Engineer: The surface to cover on elongation factor P lysine hydroxylase is a loop with exposed backbone and aromatic side chains, flanked by helices and a strand.

The target sequence is: MNSTHHYEQLIEIFNSCFADDFNTRLIKGDDEPIYLPADAEVPYNRIVFAHGFYASAIHEISHWCIAGKARRELVDFGYWYCPDGRDAQTQSQFEDVEVKPQALDWLFCVAAGYPFNVSCDNLEGDFEPDRVVFQRRVHAQVMDYLTNGIPERPARFIKALQNYYHTPELTAEQFPWPEALN

The starting two-helix minibinder is: QDPPPLSPSRRRARARLYNQLRQYQEEYRRLRRENGSGGNSREIRRVRREMQQAMLEYYRLFDDD

Predicted starting complex, target first:
């Protein structure tokens, strides 16, 4: 088992899965993620992840896997960047659209043998019950995927990760119920 | 197995948002061409923020796995 994780491995795996069938390539970017549909100058779609972080690449792949055909025709600057902050209603809307991508993050990380950091682990302050509630929504979505089926694109990527990293089939016990921590 | 079809009013809302996103995309591409290396005008940041907000709303109206 290769216990070292490098973003170049994700580029290789992703492109082997999707460069031909979906005309889409994973590309390391600089400071900001972006999705760019094919155009006259570059005839393939590009998922650009920021900073060369393994987890950043995973998260951009997850969003791409959720995006349907119509959305994949549009430039997308990413969902979590908001320079002015958000009111409570906007934050709730943001969390609603993040449940499925973060569920895929978790599935992909387990398939790669890479540690998954739920949003709660990276959050500060006095809102622990709200963060655990979000994490439990993500967990419920993982359970739904395991029970009712994982869509084609994420299922293909999971299989490719498992083959590359030699990890076992996914099972529910690999996804522990999120609990509040001190 | 299949999610229910969108209501007519939700289909119209989806179409309006998609058209708005395409318009923002064209505006963004134009602004980038005009600014070249200077690409950080207030106008580009405004279009980016507006497009992100519309995309969040569009995403909420669809489950497009």
């Amino acid at each position: 088992m290769n216990s070292t994780h490098h973003y170049e491995q994700l580029i290789e795996i992703f492109n082997s899965c999707f460069a031909d069938d979906f005309n889409t390539r994973l590309i390391k970017g600089d400071d900001e993620p972006i999705y760019l549909p094919a155009d006259a100058e570059v005839p393939y779609n590009r998922i650009v992840f920021a900073h060369g972080f393994y987890a950043s690449a995973i998260h951009e792949i997850s969003h791409w896997c959720i995006a349907g055909k119509a959305r994949r025709e549009l430039v997308d600057f990413g969902y979590w960047y908001c320079p002015d902050g958000r009111d409570a209603q906007t934050q709730s809307q943001f969390e609603d659209v993040e449940v499925k991508p973060q569920a895929l993050d978790w599935l992909f990380c387990v398939a790669a043998g890479y540690p998954f950091n739920v949003s709660c682990d990276n959050l500060e302050g006095d809102f622990e019950p709200d963060r655990v509630v979000f994490q439990r929504r993500v967990h419920a979505q993982v359970m739904d995927y395991l029970t009712n089926g994982i869509p084609e694109r994420p299922a293909r990527f999971i299989k490719a990760l498992q083959n590359y990293y030699h990890t076992p089939e996914l099972t529910a016990e690999q996804f522990p119920w999120p609990e509040a921590l001190n | 197995q299949d999610p229910p079809p969108l209501s007519p009013s939700r289909r119209r809302a989806r179409a309006r948002l998609y058209n708005q996103l395409r318009q923002y995309q064209e505006e963004y591409r134009r602004l980038r061409r005009e600014n070249g290396s200077g690409g950080n005008s207030r106008e580009i940041r405004r279009v980016r923020r507006e497009m992100q907000q519309a995309m969040l709303e569009y995403y909420r109206l669809f489950d497009d796995d």

Analyst: All structures and binding changes here come from computation, with nothing measured.

Engineer: Swaps are in the binder, and each mutant is compared with the baseline, the best design so far. What does D63->Q do in the tail?

Analyst: Predicted affinity rises, and this becomes the baseline. Aspartate's salt bridge to target K100 gives way to glancing contacts with I66, R71, V97 and K100, which don't explain the gain.

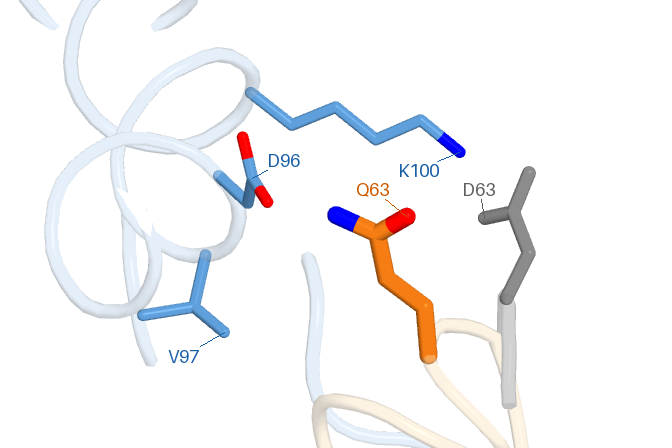
D63->Q near target D96, V97 and K100, with the old side chain gray, the new orange and target residues blue. Each close-up shows one of several predicted models, with close polar atoms joined by dashes; the text goes by what most predictions agree on, which may be fewer bonds.

Engineer: And Y28->W in helix 1, with M51->H in helix 2?

Analyst: The pair is predicted to be beneficial, and both stay. Tyrosine meets target F77, while the larger tryptophan also reaches I34, L36 and V75. Histidine keeps methionine's contact with F77 and adds a hydrogen bond to the V75 backbone. Either swap could be responsible.

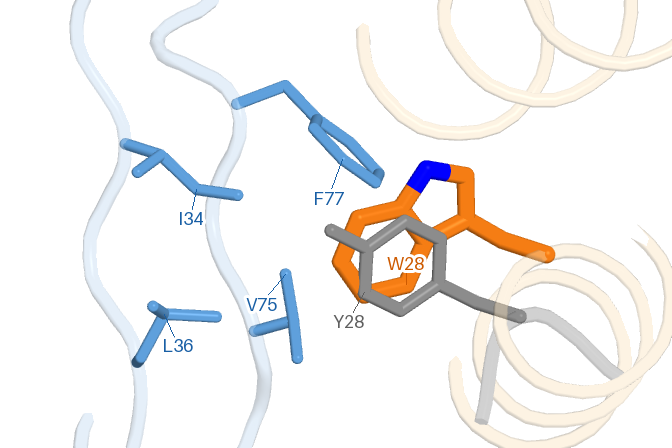
Y28->W beside target I34, L36, V75 and F77.

Engineer: What about Q52->R in helix 2?

Analyst: It is predicted to be neutral, so the baseline stands. Arginine preserves glutamine's hydrogen bonds to the backbone of target F77, G78 and Y81. Its added salt bridge with E32 brings no evident benefit.

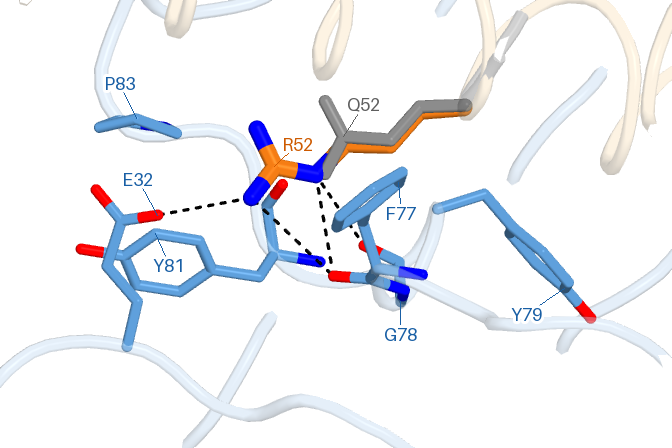
Q52->R with target E32, F77, G78 and Y81.

Engineer: Suppose Q25->F in helix 1 accompanies Q52->F.

Analyst: Predicted affinity falls sharply. The rings find nonpolar contacts in a shifted pose, but cannot reproduce the hydrogen bonds from binder Q25 to target V75 or from binder Q52 to the same loop. Losing those backbone bonds probably matters.

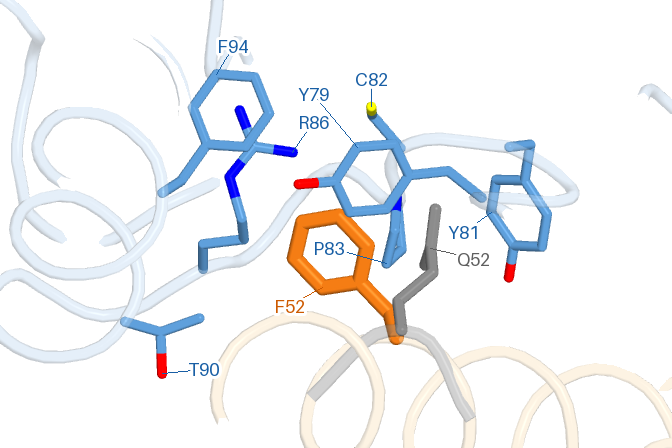
Q52->F near target Y79, P83 and F94, with the old binder laid onto the new pose.

Engineer: How does M55->S in helix 2 fare?

Analyst: It is predicted to be tolerated, without displacing the baseline. Methionine rests against target R71, L74 and D76, whereas serine hydrogen-bonds to R71, perhaps an even trade.

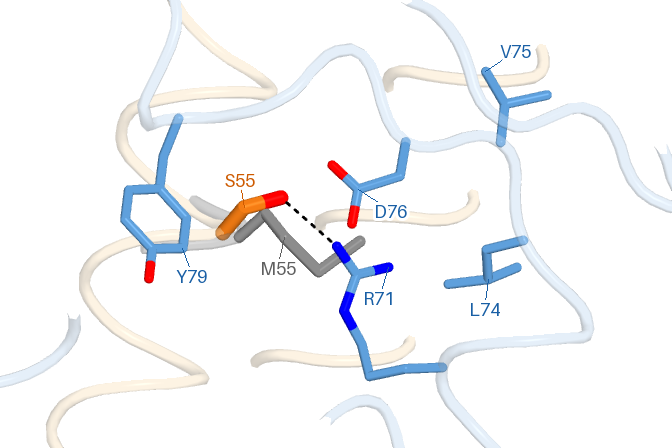
M55->S beside target R71, L74 and D76.

Engineer: Take Q25->I and W28->V, plus D65->K at the tail's end.

Analyst: This mutant is predicted to be severely damaging. No reliable binding arrangement emerges, so its contacts are unknown. Removing glutamine's bond to target V75 and tryptophan's broad nonpolar face is a plausible cause.

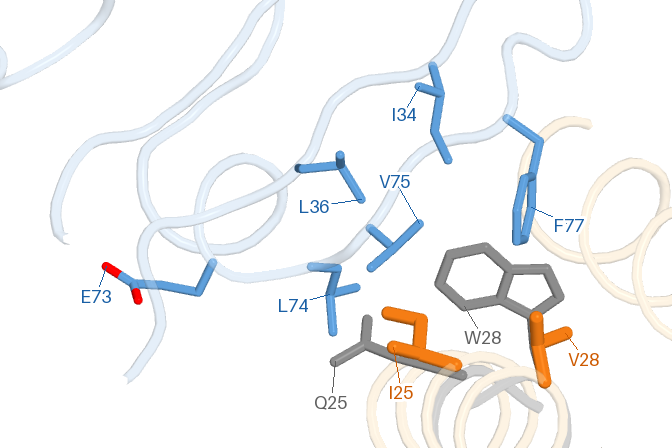
Q25->I and W28->V near target I34, V75 and F77, with the mutant laid onto the earlier pose.

Engineer: What of R22->H in helix 1, Q52->D and D65->F?

Analyst: Predicted affinity falls. Histidine sits more fully against target L74, and the binder's terminal backbone bonds to A70 and R71. Aspartate, however, loses glutamine's bonds to F77, G78 and Y81. It is shorter and lacks a side-chain donor, which may outweigh those additions.

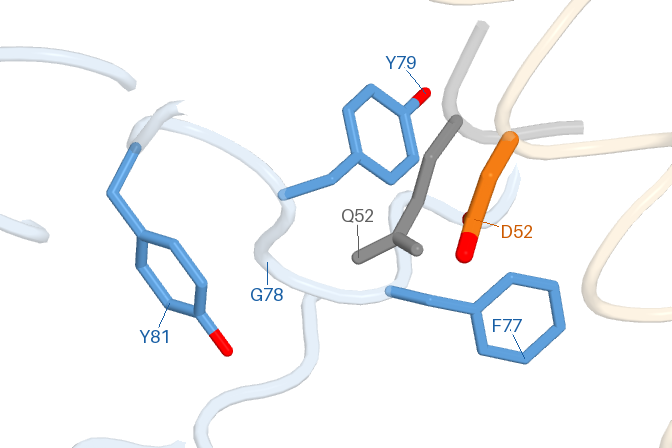
Q52->D with target F77, G78, Y79 and Y81.

Engineer: And Y18->L in helix 1, with Q52->R and Y59->E in helix 2?

Analyst: Together they are predicted to be advantageous, and all enter the baseline. Leucine still touches target A70 but gives up tyrosine's backbone bond. Arginine again bridges to E32. Glutamate loses I66, retains Y79 and V97, and pairs with positively charged R71. Since Q52->R alone is neutral, the gain may depend on the other swaps or on the combination.

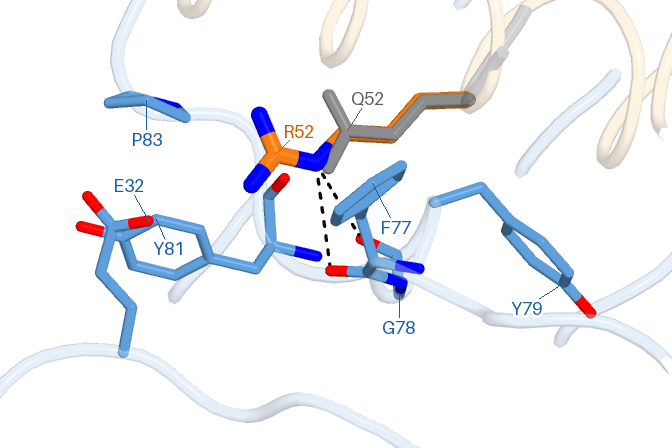
Q52->R among target E32, F77, G78 and Y81.

Engineer: What does Q25->V do alone?

Analyst: It is predicted to be strongly deleterious. Valine still touches target V75 but cannot hydrogen-bond to its backbone, and binder R49 loses its salt bridge with target D84. This single swap suggests that the backbone bond helps seat the wider interface.

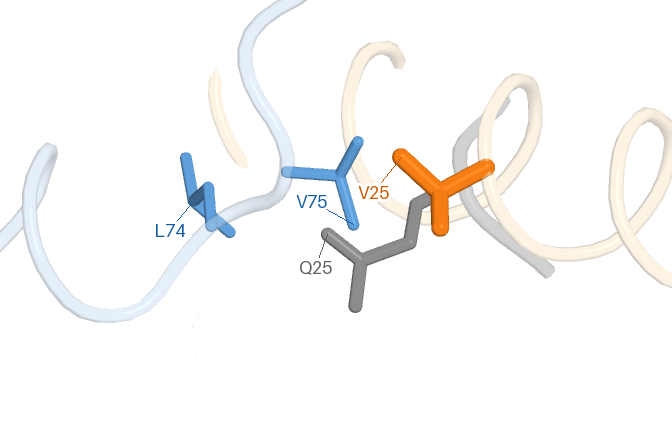
Q25->V beside target L74 and V75.

Engineer: How about Q25->E, with R60->L in helix 2?

Analyst: Predicted affinity holds level, so neither is kept. Glutamate retains the modelled bond to the target's V75 backbone, suggesting that this bond matters more than glutamine itself. Leucine touches Q93, as arginine does, and adds V97.

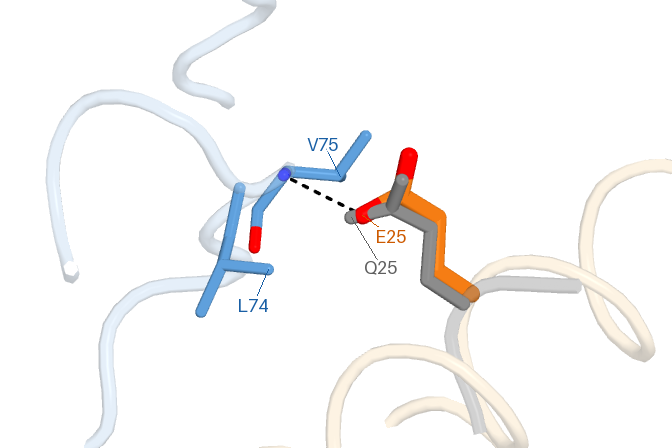
Q25->E beside target L74 and V75.

Engineer: And R60->L with D64->G in the tail?

Analyst: This pair is predicted to be neutral, and the baseline is unchanged. Leucine again reaches target V97, while glycine gives up aspartate's salt bridge to K100. That bridge may be dispensable, or the effects may cancel.

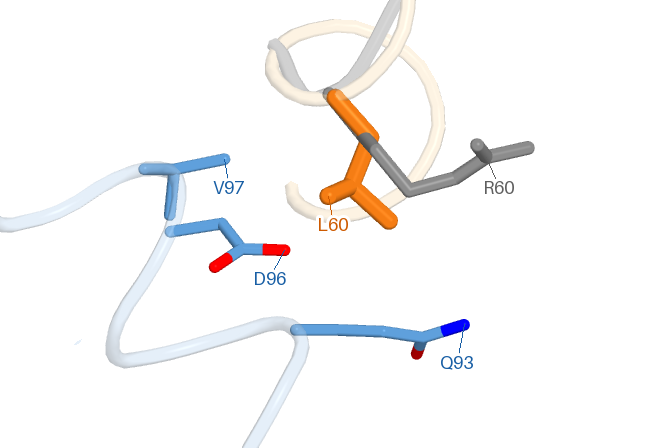
R60->L near target Q93, D96 and V97.

Engineer: Consider Q25->F with L56->Q and R60->E along helix 2.

Analyst: There is a steep fall in predicted affinity. Phenylalanine meets target I34, V75 and F77 but lacks the backbone bond, and the binder shifts. Binder Q56 keeps only V97 from leucine's patch of target Y79, Q93 and V97, and binder E60 has no lasting contact. The blame cannot be divided, though position 25 fits the earlier pattern.

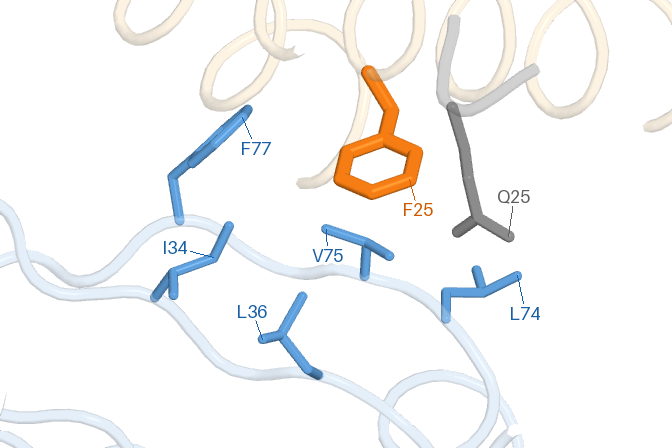
Q25->F with target I34, V75 and F77.

Engineer: What happens with R52->L and Y58->M, both in helix 2?

Analyst: They are predicted to be very damaging. Methionine sits closer against target R71, but leucine touches only C82 in an altered pose. Losing arginine's E32 bridge and its bonds to the loop backbone is the likelier cause.

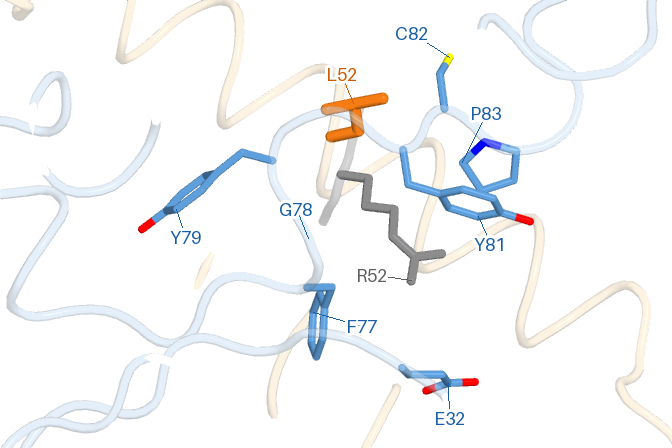
R52->L near target E32, F77, Y81 and C82.

Engineer: And R48->H, earlier in that helix?

Analyst: Predicted affinity falls. Histidine keeps the contact with target F77 but loses the salt bridge to E32, probably because it is shorter and mostly uncharged. Binder R49 also parts from target D84.

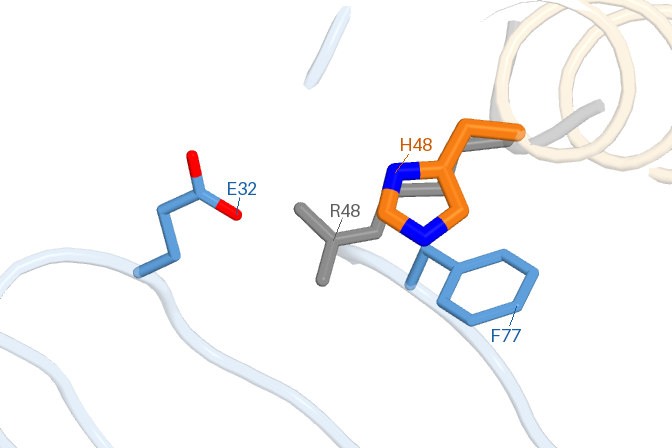
R48->H beside target E32 and F77.

Engineer: What about R48->L?

Analyst: That too is predicted to be deleterious. Leucine lies against target F77, yet the same salt bridges disappear. Both replacements suggest that covering the ring is insufficient without a long, positive side chain.

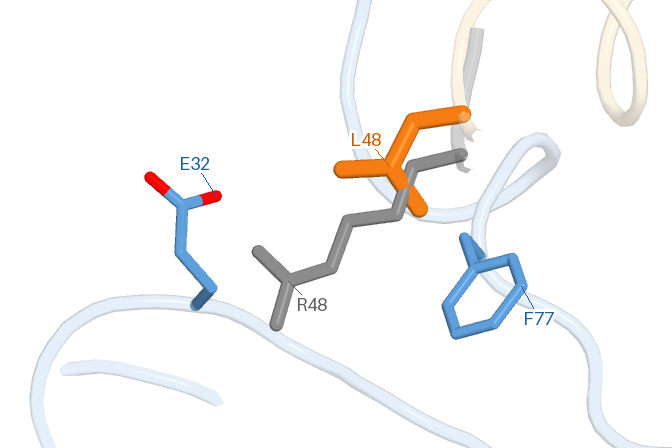
R48->L beside target E32 and F77.

Engineer: How do L18->T and D65->N fare?

Analyst: Predicted affinity falls a long way. Threonine touches target L74 instead of A70, and asparagine loses a faint contact with G68. Binder W28 also leaves target V75. A small, branched, polar residue may seat helix 1 poorly, but neither swap is isolated.

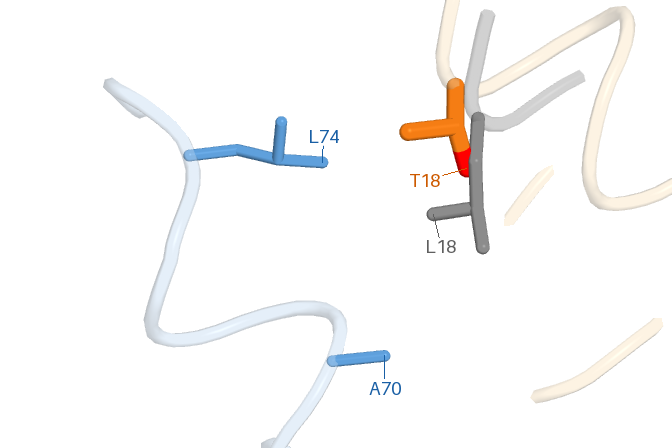
L18->T near target A70 and L74.

Engineer: Which design comes out best overall?

Analyst: The one carrying Y18->L, Y28->W, M51->H, Q52->R, Y59->E and D63->Q. Its predicted affinity is far above the starting design's, and its interface is modelled with confidence.

Its sequence is: QDPPPLSPSRRRARARLLNQLRQYQEEWRRLRRENGSGGNSREIRRVRREHRQAMLEYERLFQDD

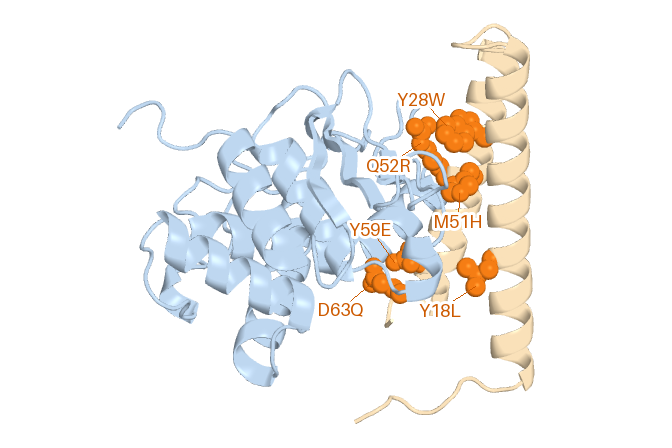
The whole final complex, with the target pale blue, the binder pale orange and side chains that differ from the start as orange spheres.

Engineer: So what does this target want from a binder?

Analyst: The predictions favor side chains that hydrogen-bond to its loop backbone: glutamine or glutamate at binder position 25 for target V75, and arginine or glutamine at 52 for target F77, G78 and Y81. They also favor arginine at 48, facing target E32.

With less certainty, because they arrive in combinations, they favor tryptophan at 28 over the nonpolar patch, histidine at 51 for the V75 backbone, glutamate at 59 opposite target R71, and leucine at 18 against target A70. Glutamine is preferred to aspartate at 63, while 55, 60 and 64 appear to allow some change.

They argue against hydrophobic residues at 25 or 52, against removing the charge at 48, and more tentatively against aspartate at 52 or threonine at 18.